# Shaping a minibinder against a bacterial Rrf2 regulator

The target is a bacterial transcriptional regulator of the Rrf2 family. Its binding site is mostly helical, with hydrophobic and aromatic side chains bordered by charged ones.

Target sequence: MKLSTKGRYAIRIMLCIGRFQNLGSVSKKKIAEQEGISTDYIEQIVTPLKNAGLVVSTRGLHGGFKLTNSASKISLYDILSAIEGDFNKVEVLAEGVSRADDGVMKDIWKGAFKELVDYFSGISLKNCIDNYEKLMSKEPIMFNI

The starting design is a 63-residue minibinder that meets this site mainly through its first and third helices.

Starting sequence: MSAPESRRLAERQLRKMREGGADPEIVDALQSRLDEAGDNLSRIIEVSYEIFKVVFDDLNRRR

In silico complex, binder last:
């Protein structure tokens, strides 16, 4: 499914950059090797991440990507909102929705959305990196599913 | 956040989706995946992301 794939790869790409950037900028080739996806698809995902200020890039033969901030200051919500777009629009629409026959159901959906935003805002990229490295020391299955 | 906490949140969201009139087949599929996840935190996070996308798409569709 289009939506779940895009968000999962955004998190995986950010994880890859965060895991390897201490060795220098992380190239598209390195990400492609680690995640098993094309460099063209990586560029499609990284472009909105750059536009959101989550990664910086360098040009040239030895160019690549680094996180703009510490992994502990980047939440899963920051990553997902960069990829999915329109989260601010949804929040505004939830406040301005018609009161006809959808009012009660719309309030339920607003509540669900708010709680999920809080949940993903509470998970940092560093938490994900630490969990990934812990699982790799046992079994490498967390983000391969 | 712990796996039990994440599970409770995901189950609450599935209940809200049912109350909000979500497609029962979608909710049932997500509930089955959540049940299958047990205490596996990474699996629970993935189900929670799928729930988030359904909620987000529904709210976006209603504008």
């Amino acid at each position: 499914m289009k939506l779940s794939t895009k968000g999962r790869y955004a998190i995986r790409i950010m994880l890859c950059i965060g895991r390897f950037q201490n060795l220098g900028s992380v190239s598209k080739k390195k990400i492609a090797e680690q995640e098993g996806i094309s460099t063209d698809y990586i560029e499609q995902i990284v472009t909105p991440l750059k536009n959101a200020g989550l990664v910086v890039s360098t040009r040239g033969l030895h160019g690549g990507f680094k996180l703009t901030n510490s992994a502990s200051k980047i939440s899963l919500y920051d990553i997902l909102s960069a990829i999915e777009g329109d989260f601010n629009k949804v929040e505004v629409l939830a406040e301005g929705v018609s009161r006809a026959d959808d009012g009660v159901m719309k309030d339920i959906w607003k509540g669900a959305f708010k709680e999920l935003v809080d949940y993903f805002s509470g998970i940092s990229l560093k938490n994900c990196i630490d969990n990934y490295e812990k699982l790799m020391s046992k079994e490498p299955i967390m983000f391969n599913i | 956040m712990s796996a039990p906490e994440s599970r409770r949140l995901a189950e609450r969201q599935l209940r809200k989706m049912r109350e909000g009139g979500a497609d029962p087949e979608i909710v049932d599929a997500l509930q089955s995946r959540l049940d299958e996840a047990g205490d596996n935190l990474s699996r629970i996070i993935e189900v929670s992301y799928e729930i988030f996308k359904v909620v987000f798409d529904d709210l976006n569709r209603r504008r």

Nothing here is measured in the laboratory: structures and binding effects alike are computed predictions. Each trial makes replacements in the binder and compares the result with the incumbent, the best design so far.

## Helix 3 and its surroundings

Trial 1 combines M17N, E50P and R62Q, and scores far below the starting design. In that design, binder M17 rests on target W109, and binder R62 forms a salt bridge with target D102. The variant has no reliable placement, so its contacts cannot be read. Proline may disrupt helix 3, but the three effects cannot be separated.

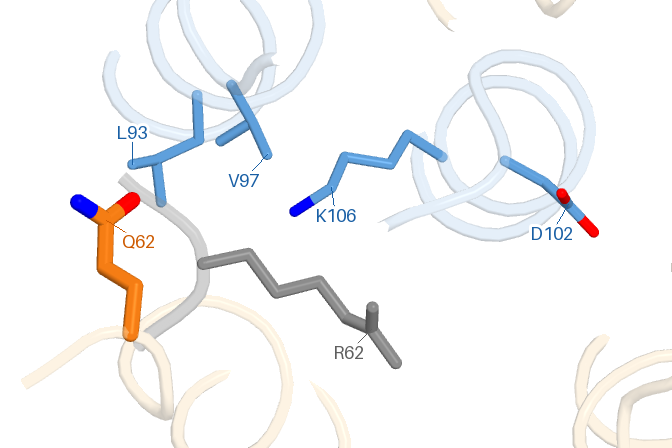
R62Q near target L93, V97, D102 and K106, with the old side chain in gray, the new in orange and target residues in blue. Throughout, dashed lines are the polar contacts of just the one model drawn; the text goes by what most predictions agree on, which may be fewer bonds.

Trial 2, with L41Y, I51V and R62E, comes out about level in the prediction. On helix 3, the tyrosine leans more fully on target N131, while the valine, like isoleucine, only grazes target L116. Reversing the charge at 62 trades the salt bridge with target D102 for one with K89, suggesting that this edge accommodates either charge. The starting design stays.

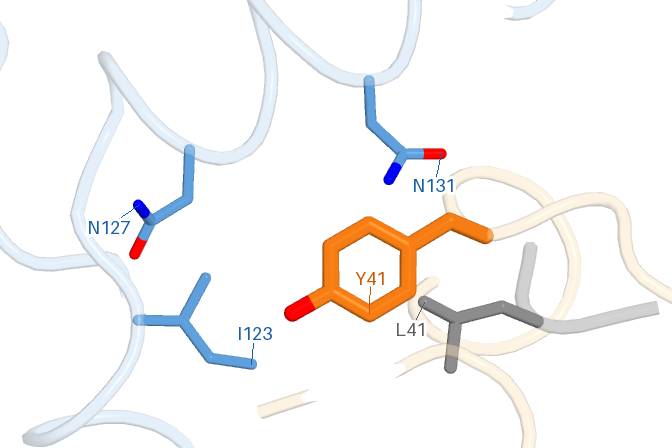
L41Y with target I123, N127 and N131.

Trial 3 makes I51R alone and is far less likely to bind, by the model. The helix 3 isoleucine has only marginal contact with target L116, and the variant finds no dependable pose. Since valine was tolerated in trial 2, a long, charged side chain may be the difficulty beside this hydrophobic surface.

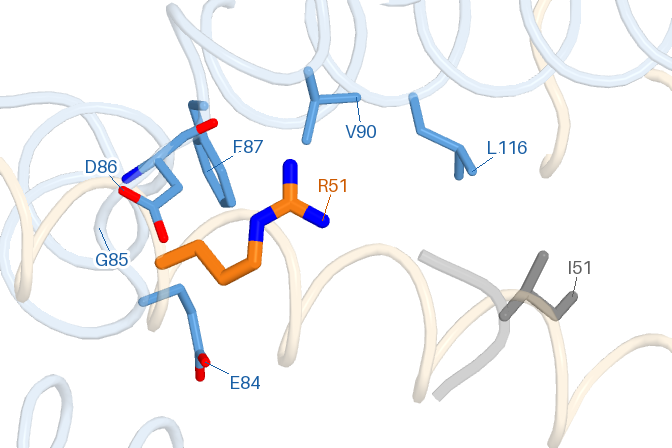
I51R, laid onto the earlier design's pose, with target E84, D86, F87, V90 and L116.

## The two helices along the hydrophobic face

Trial 4 pairs K16L with E19A in helix 1 and is predicted to bind more tightly. Leucine keeps the lysine's contacts with target I108 and A112 but gives up its salt bridge with E115. Position 19 stays at the fringe, near target M105 and I108. A nonpolar side chain probably suits this patch better, although neither replacement is tested alone. Both are carried forward.

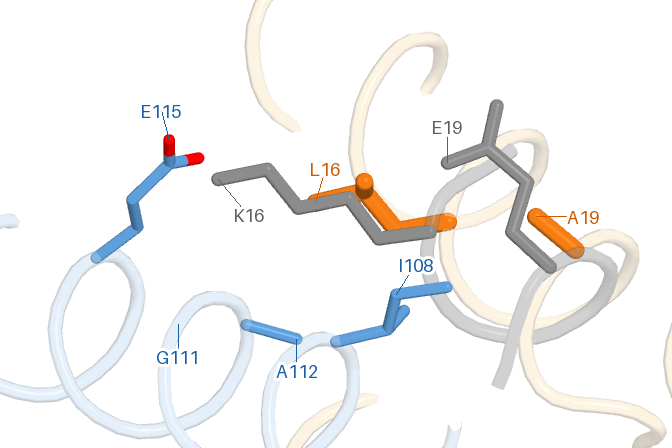
K16L and E19A with target I108, A112 and E115.

In trial 5, D39G and Y49L together come out ahead in the prediction. Binder loop position 39 has no lasting target contact before or after. On helix 3, Y49 lies against target G7 and L80 and hydrogen-bonds to E84; leucine loses that bond and settles among I11, L80 and F120. The more hydrophobic fit is a plausible cause, though glycine may also ease the loop. This design becomes the incumbent.

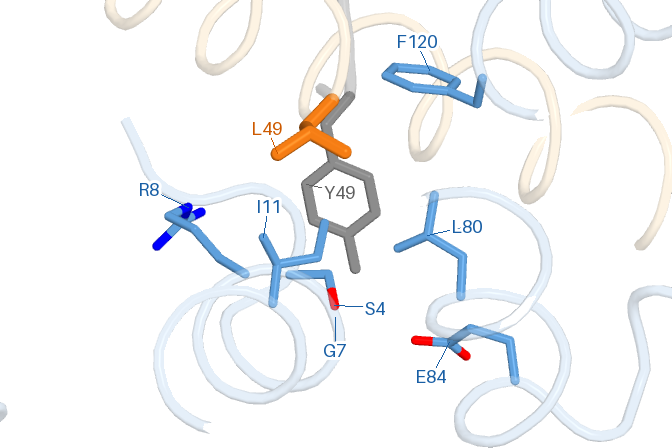
Y49L among target G7, I11, L80, E84 and F120.

Trial 6 introduces E50K and F56Y in helix 3, and the model expects weaker binding. The lysine forfeits a salt bridge with target R8. The tyrosine gains a hydrogen bond to target D86 and still touches F87 and V90, but loses F113. Either loss could matter, and both replacements are dropped.

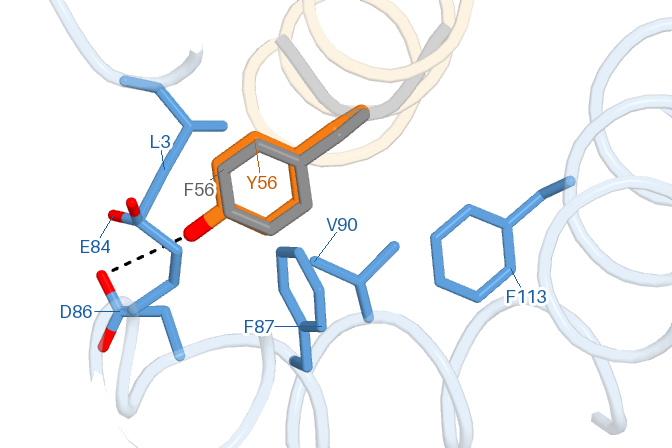
F56Y with target D86, F87, V90 and F113.

With M1A and S42Q, trial 7 scores much the same as the incumbent. The binder's first residue shifts from target Y119 to I123. In helix 3, glutamine gives up the serine's hydrogen bond to target N131 and only brushes L15 and Y132. These peripheral contacts appear to matter little, and neither replacement is kept.

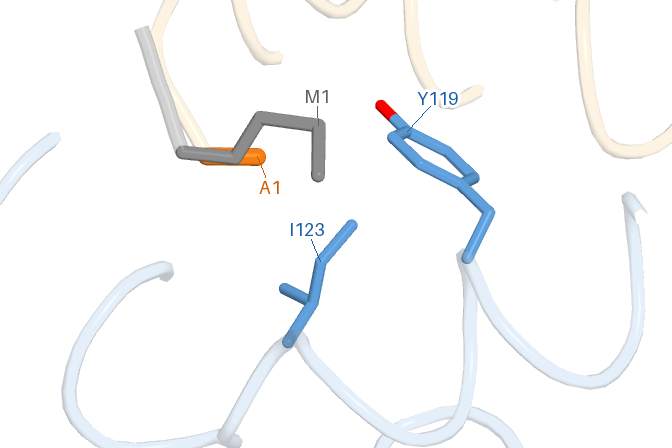
M1A beside target Y119 and I123.

Trial 8, carrying G20N and R33N, falls far behind in the prediction. Binder G20, at the end of helix 1, makes a backbone hydrogen bond to target W109. Asparagine touches that ring but loses the bond, and binder A22 and L16 lose contact with target W109 and I108, respectively. Glycine probably permits a close approach here, although position 33, away from the target in helix 2, could affect the fold. The incumbent stands.

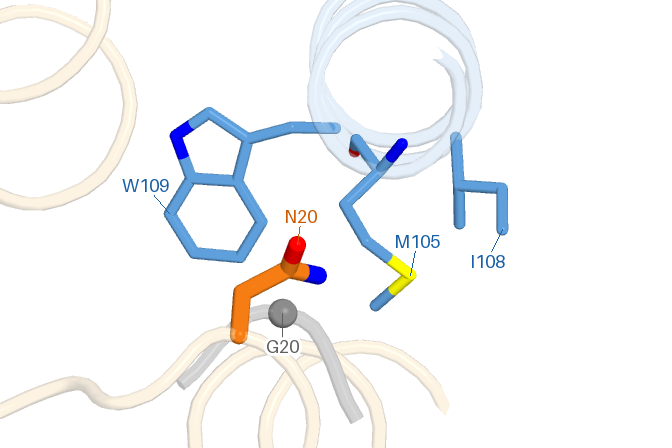
G20N next to target M105, I108 and W109.

## The target's N-terminal segment

Trial 9 makes the single replacement K53E and is predicted to bind more tightly. The helix 3 lysine touches target L3 and S4 and forms a salt bridge with E84. Glutamate gives up that bridge but hydrogen-bonds to the backbone of target L3 and S4 and to the S4 side chain. The start of a helix exposes backbone NH groups that suit a carboxylate, which likely explains the gain. Nearby, binder L49 shifts toward target S4, G7 and R8, and binder E50 loses its bridge to R8. K53E joins the incumbent.

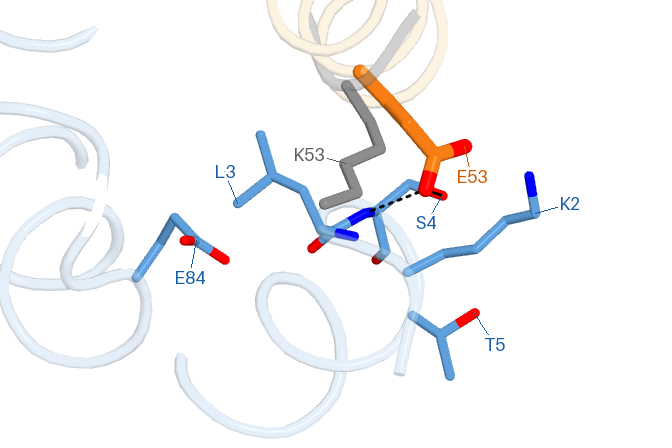
K53E with target K2, L3, S4 and E84.

Trial 10 tries E46A with E50K, leaving predicted binding essentially unchanged. Helix 3 position 46 exchanges contact with target R8 for F143, while either residue at 50 only skims target S4. Unlike in trial 6, E50 has no salt bridge left to lose, which may be why lysine is tolerated now. Neither replacement is retained.

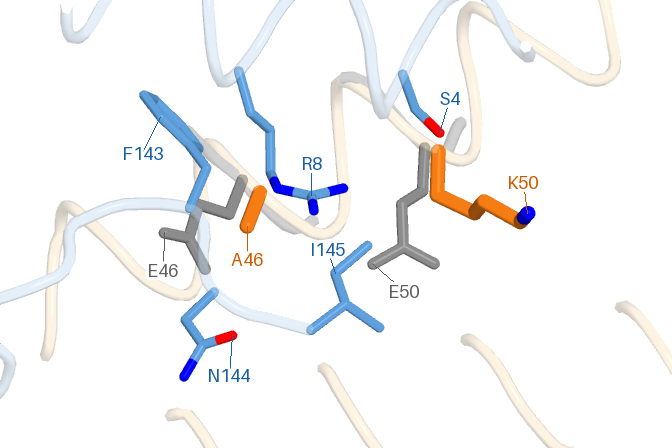
E46A and E50K near target S4, R8 and F143.

## The stretch from target W109 to F120

Trial 11 changes helix 1 through Q13M and M17L, and scores below the incumbent. Binder Q13 hydrogen-bonds to target E115 and the backbone of A112. Methionine lies against target E115 and L116 but cannot replace those bonds, while leucine at 17 keeps the contact with target W109. The lost polar bonds are the likelier cause, and the pair is discarded.

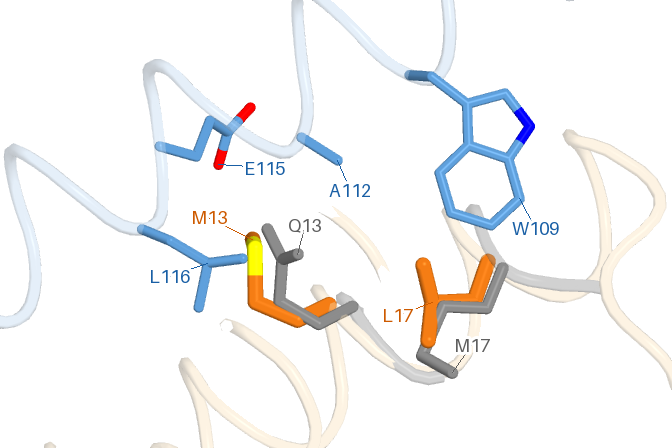
Q13M and M17L with target W109, A112, E115 and L116.

Trial 12 brings together L9F, S48I and D58E, and is more likely to bind, by the model. In helix 1, phenylalanine extends the leucine's contact with target Y119 to E115 and L116. In helix 3, isoleucine sits against target Y119 and F120, which serine hardly reaches, and position 58 stays on target W109. Fuller hydrophobic coverage seems to outweigh binder Q13 losing contact with target A112, though no single replacement can take the credit. All three are carried forward.

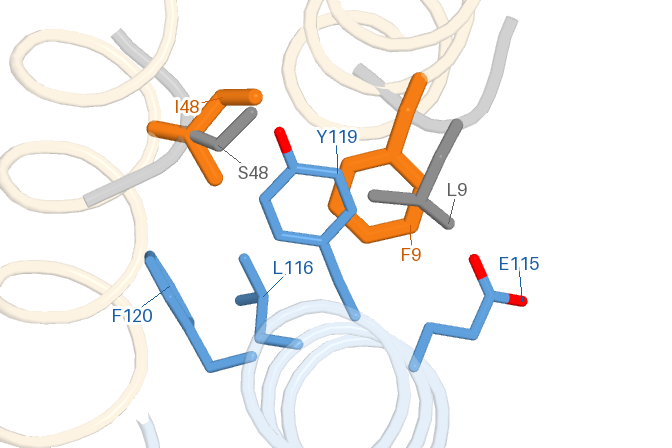
L9F and S48I against target E115, L116, Y119 and F120.

## Helix 3 and the surface around target F87

Trial 13, N60Y alone, scores on a par with the incumbent. Near the end of helix 3, tyrosine keeps the asparagine's contact with target V90, reaches K89 and hydrogen-bonds to D86. The added contacts do not explain the flat result. Asparagine stays.

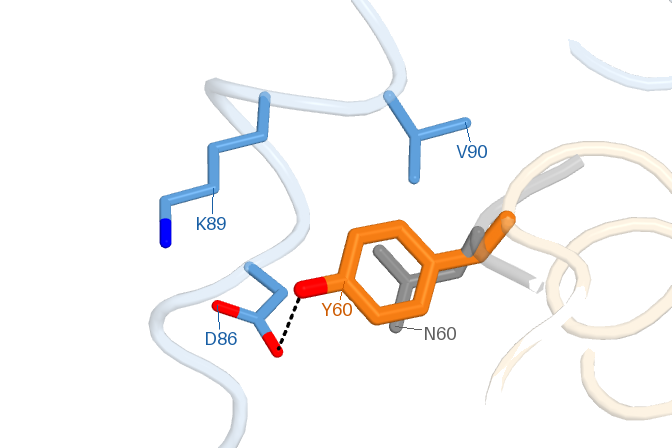
N60Y with target D86, K89 and V90.

Trial 14 combines F52A, E53K and R63N, and is predicted to bind more weakly. Binder F52 nestles among target Y77, L80, F87, F113, L116, V117 and F120, whereas alanine reaches only L116. Lysine at 53 loses the hydrogen bonds to target L3 and S4, reversing trial 9. The terminal asparagine replaces a repulsion from target K106 with a hydrogen bond, apparently too little to compensate. The incumbent remains.

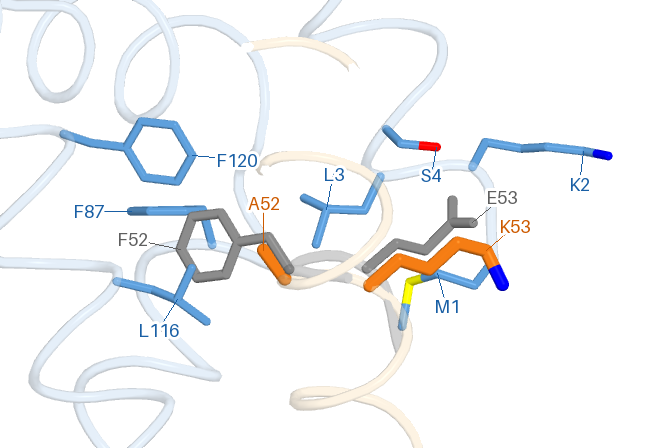
F52A and E53K with target L3, S4, F87, L116 and F120.

For trial 15, F56V with R63S, the prediction shows no clear difference. Valine retains target F87 and F113 but lets go of E84, D86 and V90. Serine removes the positive charge near target K106 and touches L93. The effects may offset each other, or contact with F113, which tyrosine lost in trial 6, may matter more than size. Neither replacement is adopted.

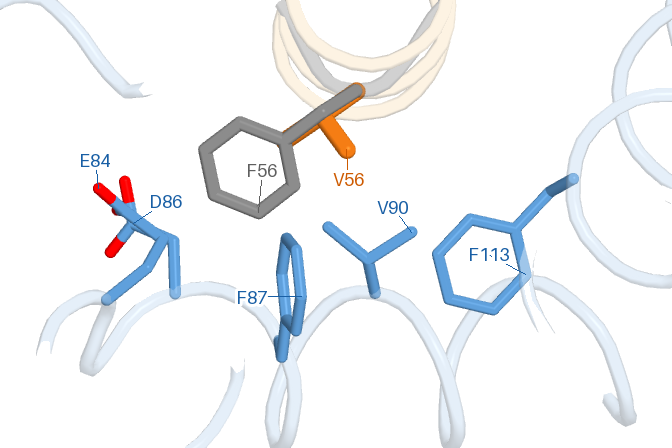
F56V with target E84, D86, F87, V90 and F113.

Trial 16 makes E46D and L49W and scores far below the incumbent. Aspartate turns a contact with target R8 into a salt bridge. Tryptophan keeps target G7, L80 and F120 and reaches I11, but leaves S4 and R8. Binder E53 also loses its bond to the target L3 backbone, and binder F56 loses target F113. Since leucine also outscored tyrosine in trial 5, a bulky ring may displace helix 3, though both comparisons include a second replacement. Both replacements are dropped.

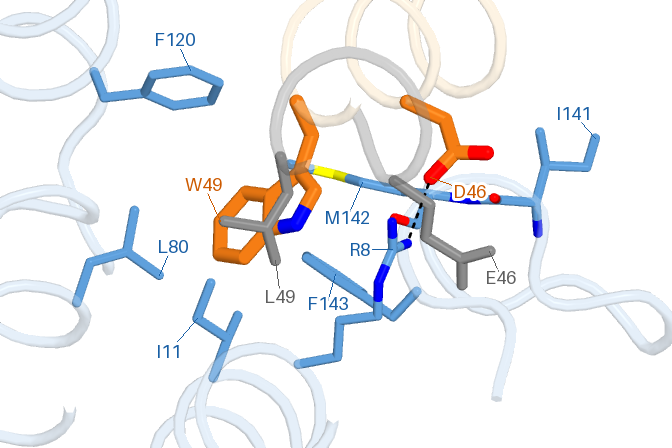
L49W and E46D near target R8, I11, L80 and F120.

## The whole interface

The best design overall comes from trial 12. It carries L9F, K16L, E19A, D39G, S48I, Y49L, K53E and D58E, and scores far above the start, with a confidently predicted interface.

Final sequence: MSAPESRRFAERQLRLMRAGGADPEIVDALQSRLDEAGGNLSRIIEVILEIFEVVFDELNRRR

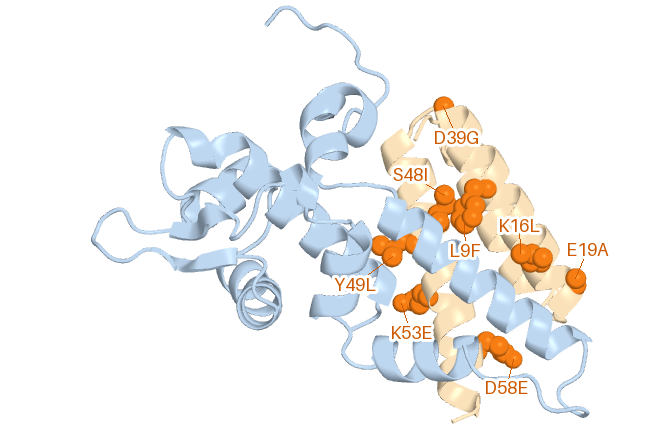
The final complex, with the target in pale blue, the binder in pale orange and side chains that differ from the start as orange spheres.

The predictions favor a hydrophobic core built around binder F52, which sits among target L80, F87, F113, L116 and F120. Around it they favor an aromatic at binder position 9 and aliphatic side chains at 16, 48, 49 and 51. Binder M17, V55 and L59 cover target W109, and phenylalanine or valine at 56 maintains contact with target F113.

Among polar contacts, the best-supported preference is glutamate at binder position 53, facing the backbone of target L3 and S4. The predictions also favor keeping binder Q13 beside target E115 and G20 against target W109. Extra contacts at the rim, as at binder position 60, bring no evident gain.

The clearest things to avoid in the binder are arginine at 51 and lysine at 53. Combined replacements also argue, less directly, against a large ring at 49, alanine at 52, tyrosine at 56, asparagine at 20 and proline within helix 3.